# Designing a minibinder against TsaE

The target is the tRNA threonylcarbamoyladenosine biosynthesis protein TsaE from Streptococcaceae.

Target sequence: MIVNEKQMHLIAEALGRKLQAGDILVLTGELGAGKTTFTKGIGLGLDIHQMIKSPTYTIAREYQGRLPLYHLDVYRIGDDPDSIDLDEYLFNDGVTVIEWGNLLGQALPDAYLEIIFDYVADGRAIKLVAHGDHYQQYLN

Starting binder: SEVEDLARNLKENLPDGPYYLTIFESKKYGARVTRLRNVKDPTKVIDFIEYPGGELYILIYRDDDHQ

A model of the two together, with the target as the first chain:
Amino acid sequence: MIVNEKQMHLIAEALGRKLQAGDILVLTGELGAGKTTFTKGIGLGLDIHQMIKSPTYTIAREYQGRLPLYHLDVYRIGDDPDSIDLDEYLFNDGVTVIEWGNLLGQALPDAYLEIIFDYVADGRAIKLVAHGDHYQQYLN
Amino acid sequence: SEVEDLARNLKENLPDGPYYLTIFESKKYGARVTRLRNVKDPTKVIDFIEYPGGELYILIYRDDDHQ
């Protein structure tokens, strides 16, 4: 499913230009729903010109732009957050993007930006939910 | 607003443009809608739907009923 990929990439790029140190984004949606495409846009908004690759097998990858980007995919570790050192990724001076981060449950901090990808009858839906007042700034 | 700024950025940067932008209150959804509609192909729509609870829905879809 590649219809609307450019639109999603540009939306993500615009958000990426506004992200601040310490921001955490939690991306949820079925396989192929747009999570990695969105993360590539975020990366471009952070001035990352390296090819951003899915970290499904490596669990985490790091990139450097105007801020560090920590790109995680926790699908393979599921609800066992002890299999990685989440504190290094949740408490840092960069932007952390967690694909399937809803699977972390109570290991997630109280504040983060949730981005939910879904299909609708005639297109694609992206739902943004601010957890904590800091993240409301991206939705006003 | 940040939503309006995002929509204007897309209006300026989408390569299959031009798009025109409208803003309206939807009584059916109880939400403010910022809509980009493609001038050349009016079935192409992007809606930014701001619900009172602080949630944002972005719909990228074909409006096949538009002529």
């Amino acid at each position: 499913m590649i219809v609307n990929e450019k639109q999603m990439h540009l939306i993500a790029e615009a958000l990426g230009r506004k992200l601040q140190a310490g921001d955490i984004l939690v991306l949820t949606g079925e396989l192929g729903a747009g999570k990695t495409t969105f993360t590539k846009g975020i990366g471009l908004g952070l001035d990352i010109h390296q090819m951003i690759k899915s970290p499904t097998y490596t669990i985490a990858r790091e990139y450097q732009g105007r801020l560090p980007l920590y790109h995680l995919d926790v699908y393979r570790i599921g609800d066992d957050p002890d299999s990685i050192d989440l504190d290094e990724y949740l408490f840092n001076d960069g932007v952390t993007v967690i694909e399937w981060g809803n699977l972390l449950g109570q290991a997630l901090p109280d504040a983060y930006l949730e981005i939910i990808f879904d299909y609708v009858a005639d297109g694609r839906a992206i739902k943004l939910v601010a957890h904590g007042d800091h993240y409301q700034q991206y939705l006003n | 607003s940040e939503v309006e700024d995002l929509a204007r950025n897309l209006k300026e940067n989408l390569p299959d443009g031009p798009y025109y932008l409208t803003i309206f209150e939807s009584k059916k959804y109880g939400a403010r809608v910022t809509r980009l509609r493609n001038v050349k192909d009016p079935t192409k729509v992007i809606d930014f739907i701001e619900y009172p609870g602080g949630e944002l829905y972005i719909l990228i879809y074909r409006d096949d009923d538009h002529q």

All structures and binding effects described here come from computational prediction, not from measurement.

## The binder's first helix and neighbouring strands

Step 1. What does Leu10→Val + Ile46→Asp do to the starting binder?

Prediction: A large loss. Binder Leu10, in the first helix, rests against target Ile11, and binder Ile46, in the third strand, against target Gln7. The variant cannot be placed reliably on the target, so its contacts are unknown. Shortening one hydrophobic side chain or putting a charge in place of the other could be responsible. The starting design remains the parent, the best so far and the basis for the next mutation.

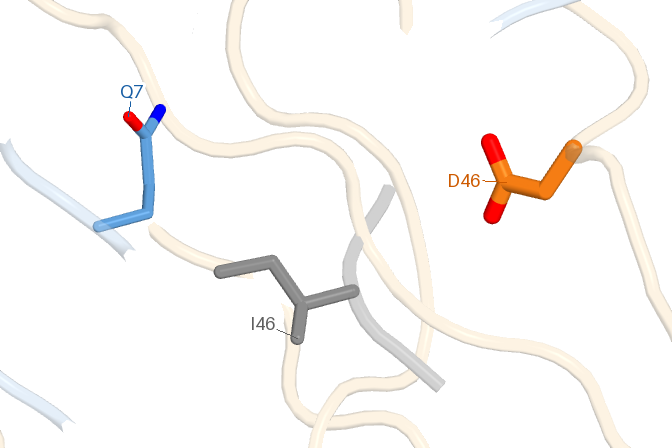
Ile46→Asp beside target Gln7, overlaid on the parent's pose, with the old side chain gray, the new one orange and target residues blue. Here and below, any dashes link polar atoms that lie close in one sampled model; the text follows the consensus of the predictions, so the two can differ.

Step 2. How does the fourth strand respond to Ile60→Glu?

Prediction: The modelled interface deteriorates sharply. Binder Ile60 touches target Asn4 and Gln7 while its backbone hydrogen-bonds to that of target Arg124. With glutamate, no dependable binding arrangement emerges, perhaps because a carboxylate is costly to withdraw from water here.

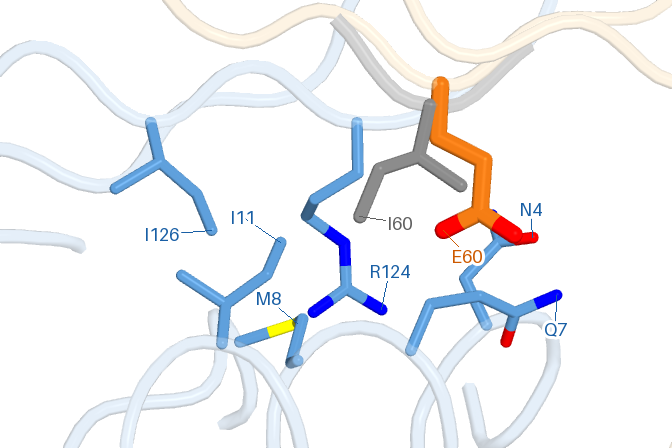
Ile60→Glu overlaid on the parent's pose, near target Asn4, Gln7 and Arg124.

Step 3. What follows from Ser1→Gln + Leu59→Trp?

Prediction: The pair is expected to hurt badly. Binder Ser1 only grazes target Asn140, whereas binder Leu59 lies against target Ala125. The variant's position on the target is uncertain. Tryptophan may be too bulky where the two proteins' strands meet, but its effect cannot be separated from the glutamine's.

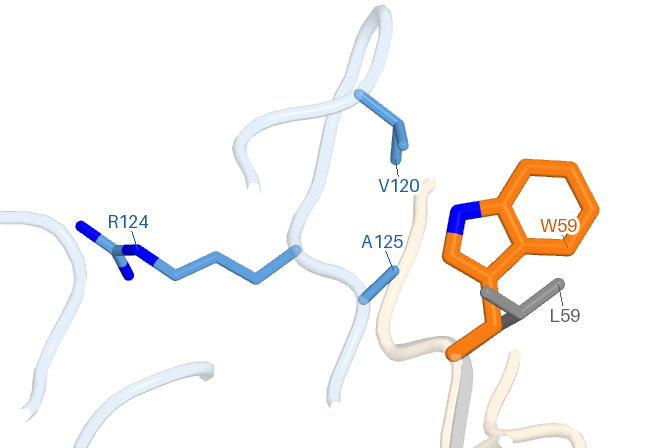
Leu59→Trp with target Val120, Arg124 and Ala125.

Step 4. How does Leu6→Met + Gly53→Asn compare with the parent?

Prediction: A large gain, making this variant the new parent. In the binder's helix, Leu6 contacts target Ile11, while its replacement Met6 reaches target Leu15. Nearby, binder Glu2 now meets target Tyr138, binder Asp5 forms a salt bridge with target Lys18, and binder Asn9 hydrogen-bonds to the backbone of target Leu10. Binder Glu55 loses its packing against target Lys127.

Flexible, unbranched methionine may let the helix settle more favorably. Binder loop position 53 makes no lasting target contact with either residue, but it could affect the fold, so the credit belongs to the pair.

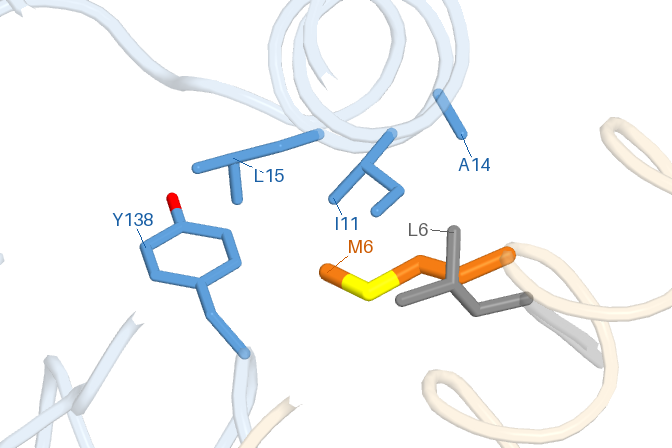
Leu6→Met among target Ile11, Ala14, Leu15 and Tyr138.

Step 5. What is the effect of adding two rings, Leu14→Phe + Ile60→Phe?

Prediction: The modelled affinity falls. Binder Leu14, in the loop after the helix, touches target Lys6, Gln7 and Leu10; phenylalanine keeps only the latter two. Binder Phe60 retains the backbone bond and the contact with target Gln7, trading target Asn4 for packing against Met8, Ile11, Arg124 and Ile126. Binder Tyr19 also gains a hydrogen bond to target Gln7. These broader contacts do not explain the loss, and either mutation could cause it.

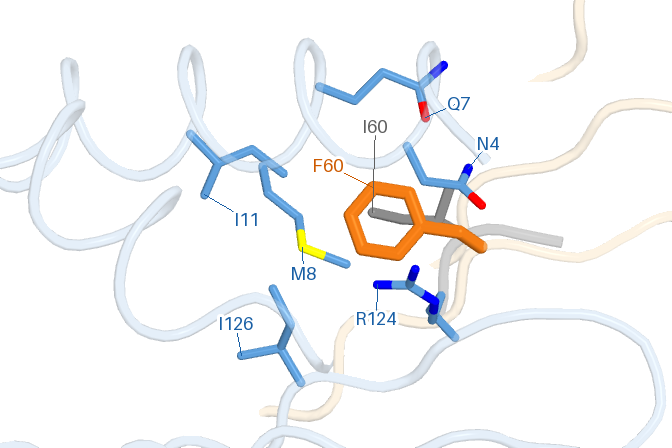
Ile60→Phe with target Asn4, Gln7, Met8, Ile11, Arg124 and Ile126.

Step 6. What does Leu56→Phe do earlier in the fourth strand?

Prediction: It is expected to be severely damaging. Binder Leu56 pairs its backbone with target Leu128 and nestles its side chain against target Leu128 and Leu139. Phenylalanine is also hydrophobic, yet yields no trustworthy complex, suggesting that size and shape matter at this spot.

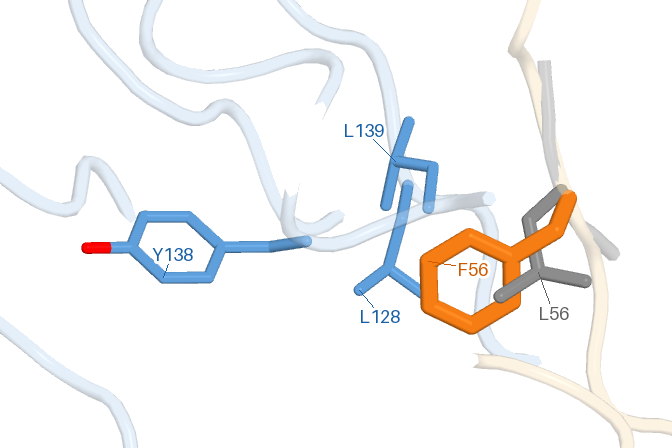
Leu56→Phe superimposed on the parent's pose, with target Leu128, Tyr138 and Leu139.

Step 7. How does the binder fare with Leu10→Lys + Tyr61→Phe?

Prediction: A heavy loss, with no well-defined placement on the target. In the parent, binder Leu10 sits against Gln7, Leu10 and Ile11 of the target helix, while binder Tyr61 merely brushes target Asp122 and Gly123. A charge in that largely nonpolar helix contact is a plausible cause, though neither mutation is tried alone.

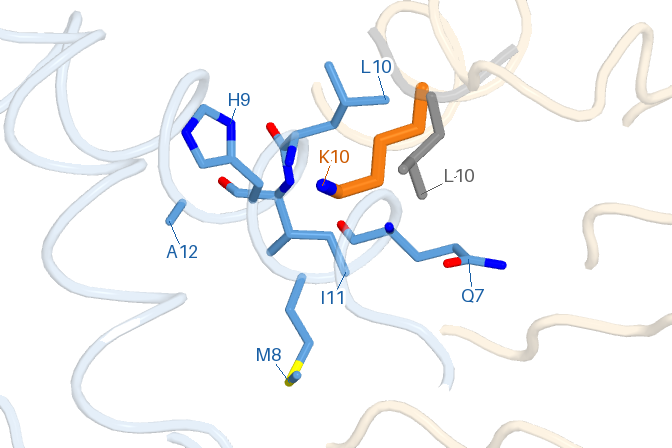
Leu10→Lys overlaid on the parent's pose, facing target Gln7, Leu10 and Ile11.

Step 8. Does Asn9→Asp in the helix make a difference?

Prediction: It is tolerated, with little net change, and is not carried forward. Binder Asn9 touches target Ala14 and hydrogen-bonds to the backbone of target Leu10. Aspartate, lacking the amide donor, forms a salt bridge with target Arg17 instead. Meanwhile binder Glu2, Asp5 and Met6 lose their respective links to target Tyr138, Lys18 and Leu15, which may cancel the new bridge's benefit.

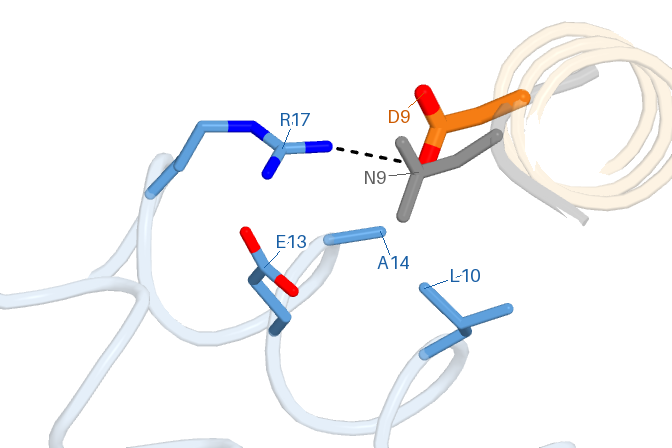
Asn9→Asp with target Leu10, Glu13, Ala14 and Arg17.

## Along the binder's third and fourth strands

Step 9. What happens with Phe48→Leu in the third strand?

Prediction: The computed affinity falls steeply. Binder Phe48 leans on target Ile11 in the parent, and the leucine variant finds no convincing fit. The larger ring may be needed to reach the target helix or to support the binder's own core.

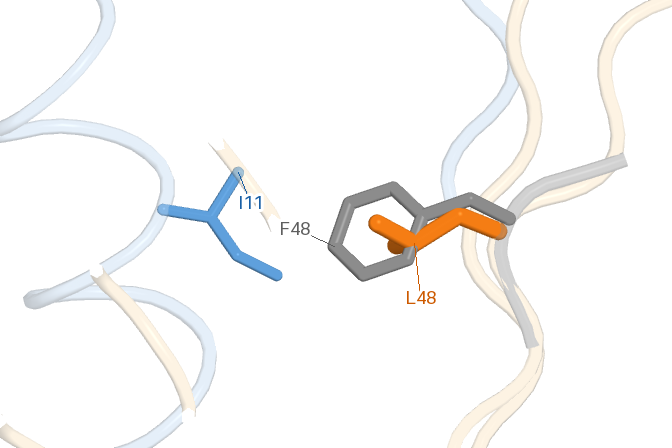
Phe48→Leu superimposed on the parent's pose, beside target Ile11.

Step 10. What does Ile60→Tyr bring to the fourth strand?

Prediction: A large loss. The complex becomes too uncertain to show what replaces isoleucine's contacts with target Asn4, Gln7 and Arg124. Isoleucine is compact, nonpolar and branched near the backbone, a shape that favors strands. Tyrosine, like glutamate and phenylalanine, lacks that combination, which may be what this site prefers.

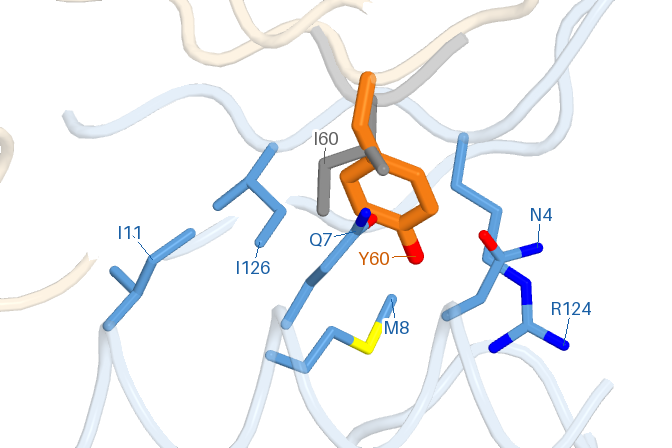
Ile60→Tyr near target Asn4, Gln7, Ile11 and Arg124.

Step 11. How does Tyr57→Leu affect the same strand?

Prediction: The modelled interface improves, and Leu57 joins the parent. Binder Tyr57 both lies against target Lys127 and hydrogen-bonds to it; leucine keeps only the packing. The contacts alone do not explain the gain. Leucine may suit the hydrocarbon portion of lysine, and a hydrogen bond that competes with water is often worth little.

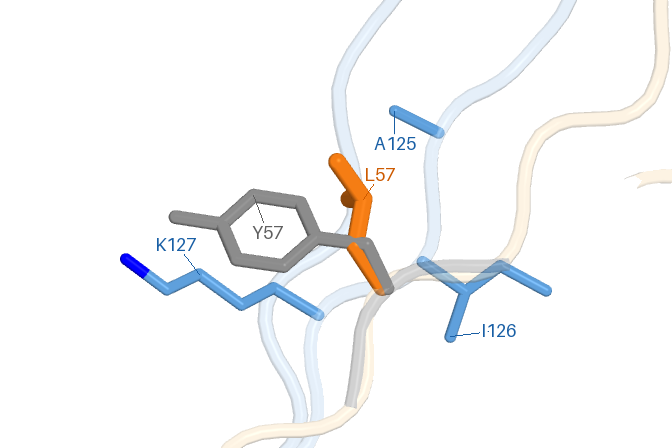
Tyr57→Leu opposite target Ala125, Ile126 and Lys127.

## The start of the helix and the paired strand

Step 12. What comes of Met6→Phe + Glu55→Asp?

Prediction: The combination is expected to hurt greatly. In the current parent, binder Met6 only skims target Ile11 and Ala14, whereas phenylalanine presses against both. Binder Asp55 preserves glutamate's salt bridge to target Lys127 and contact with target Val129, and adds packing against that lysine.

Elsewhere, binder Tyr19 gains a hydrogen bond to target Gln7, and binder Ile60 reaches target Met8 and Ile11. However, binder Glu2 loses target Lys18 and Tyr138, salt bridge included. The helix may be shifting at the expense of its tip, though neither mutation can be singled out.

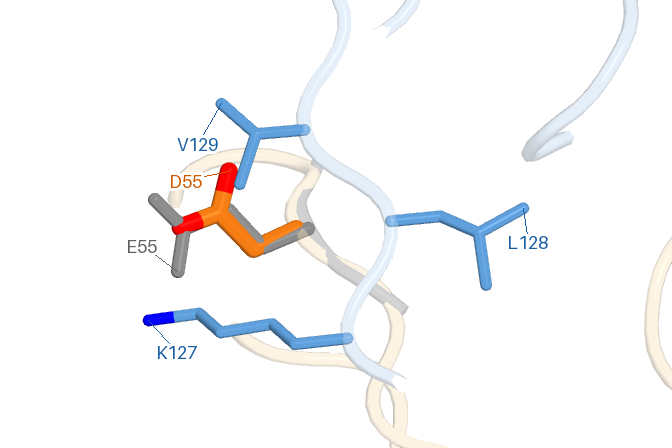
Glu55→Asp with target Lys127, Leu128 and Val129.

Step 13. What does Val3→Phe do near the tip of the helix?

Prediction: The modelled interface deteriorates markedly. Binder Val3 shares a backbone hydrogen bond with target Asn140, while phenylalanine manages only a glancing contact with target Leu139. Binder Glu2 loses its packing against target Lys18 and its backbone bond to target Asn140, and the salt bridge from binder Asp5 to that lysine breaks. The ring seems to unsettle this end of the helix.

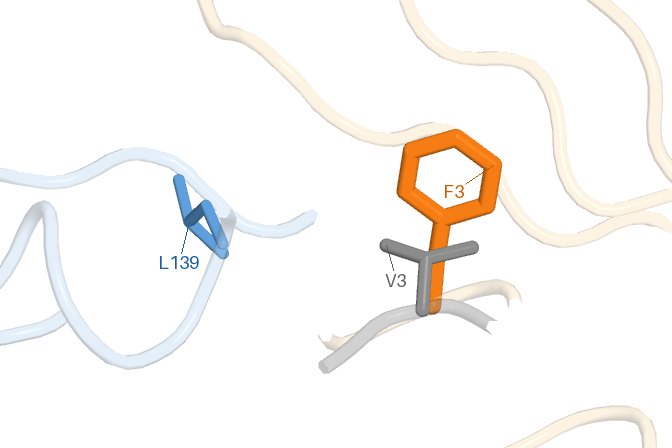
Val3→Phe next to target Leu139.

Step 14. How does the paired strand respond to Leu56→Glu?

Prediction: A severe loss, leaving no credible binding geometry. Glutamate would put a charge where binder Leu56 meets target Leu128 and Leu139. Together with the phenylalanine result, this suggests that the site needs both nonpolar chemistry and a leucine-like shape.

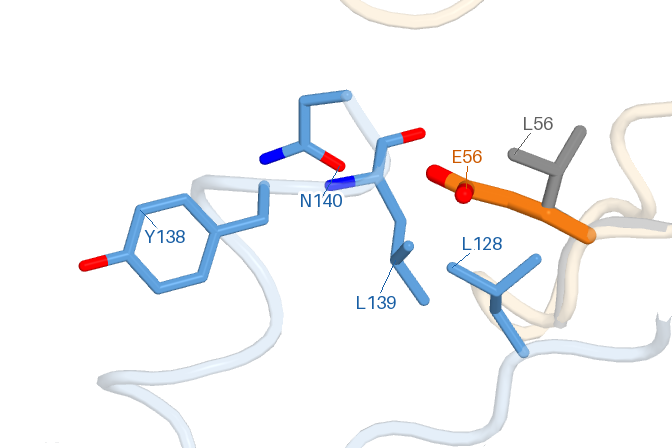
Leu56→Glu overlaid on the parent's pose, near target Leu128, Tyr138, Leu139 and Asn140.

Step 15. What is the result of Glu2→Leu at the start of the helix?

Prediction: The modelled affinity rises, and this variant becomes the parent. Binder Glu2 touches target Lys18, Tyr138 and Asn140, with a salt bridge to the lysine and a backbone bond to the asparagine. Leucine gives up both polar links and lies against target Leu15, Lys18 and Tyr138. Covering this nonpolar surface may be worth more than the charge pair.

Further along, binder Met6 gains contact with target Ala14, and binder Asn9 hydrogen-bonds to target Glu13. Binder Arg62 exchanges its backbone bond to target Asp122 for packing, and binder Ile58 loses touch with target Leu128.

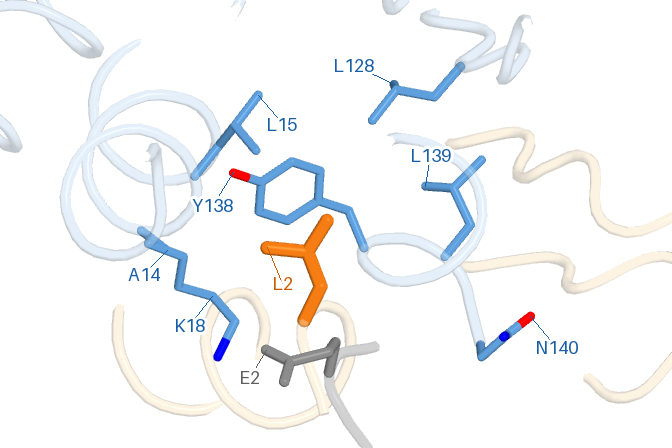
Glu2→Leu among target Leu15, Lys18, Tyr138 and Asn140.

## Near the start of the target's helix

Step 16. What does Asn13→Thr change in the binder's helix?

Prediction: The expected affinity stays about level, and the parent keeps asparagine. Both residues rest against target Leu10, so either small polar side chain appears adequate for this contact.

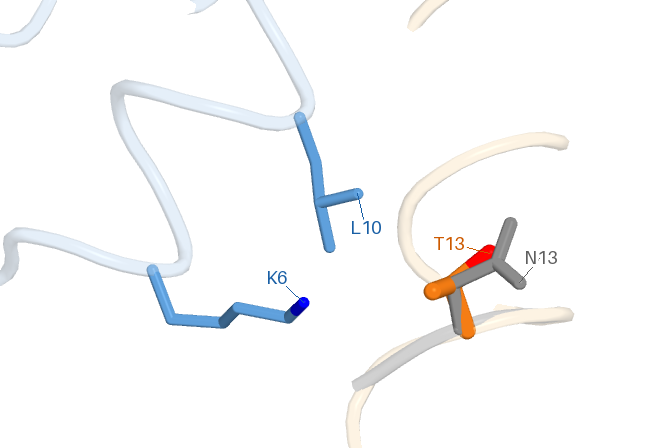
Asn13→Thr with target Lys6 and Leu10.

Step 17. How does Lys11→Ile in the same helix compare?

Prediction: It is essentially neutral and is not retained. Neither residue at binder position 11 makes a persistent target contact, which probably explains why replacing a charge with a hydrophobic group matters so little.

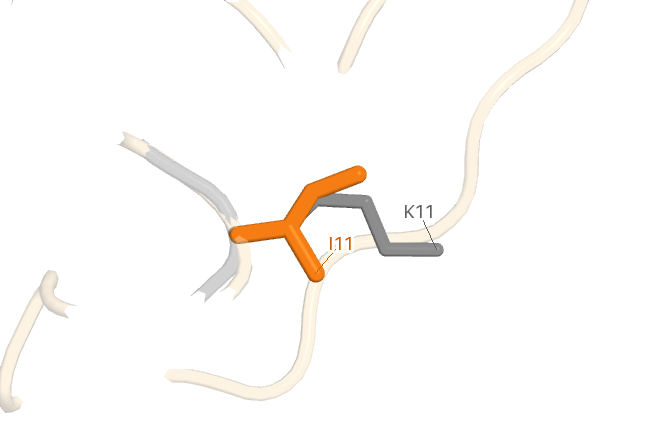
Lys11→Ile, with no target residue near enough to be drawn.

Step 18. What happens with Ile60→Gln in the fourth strand?

Prediction: It is expected to be damaging, so isoleucine stays. Glutamine keeps the backbone pairing with target Arg124 and adds a side-chain hydrogen bond to that residue's backbone, while binder Asn9 gains packing against target Leu10. Isoleucine's contacts with target Asn4 and Gln7 disappear, however. The loss is milder than with charged glutamate, but again suggests a preference for compact, nonpolar packing.

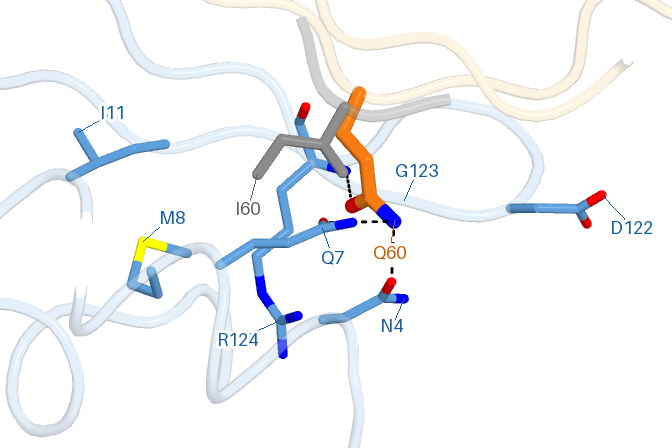
Ile60→Gln near target Asn4, Gln7 and Arg124.

## What TsaE wants from a binder

The best design overall carries Glu2→Leu + Leu6→Met + Gly53→Asn + Tyr57→Leu. It shows a large predicted gain over the start, and its interface is modelled with confidence.

Final binder: SLVEDMARNLKENLPDGPYYLTIFESKKYGARVTRLRNVKDPTKVIDFIEYPNGELLILIYRDDDHQ

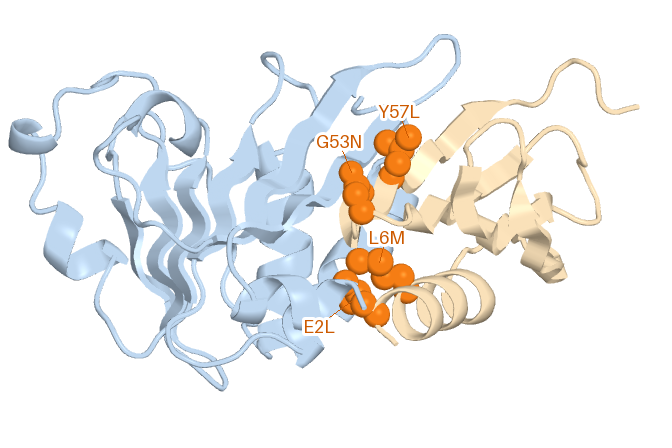
The whole final complex, with the target pale blue, the binder pale orange and side chains that differ from the start as orange spheres.

The predictions favor a binder strand whose backbone pairs with target Leu128, Ile126 and Arg124 through binder Leu56, Ile58 and Ile60. Aliphatic side chains suit this strand: leucine outperforms phenylalanine and glutamate at 56 and tyrosine at 57, and isoleucine outperforms glutamate, glutamine and tyrosine at 60. Alongside, binder Glu55 supplies a salt bridge to target Lys127, and binder position 48 prefers phenylalanine to leucine.

They also favor a nonpolar helix face. Binder Leu2 covers target Leu15 and Tyr138, while binder Met6 (introduced together with Asn53) and Leu10 meet target Ile11. Binder Asp5 and Asn9 add polar links to target Lys18 and Glu13, and binder positions 9, 11 and 13 each tolerate the mutation tried.

The predictions argue against negative charge at binder positions 56 and 60, and against aromatic rings at 3, 56 and 60. Paired mutations also cast doubt on rings at 6, 14 and 59 and on replacing binder Leu10. Here, a side chain that fits is generally expected to help more than added bulk or another polar bond.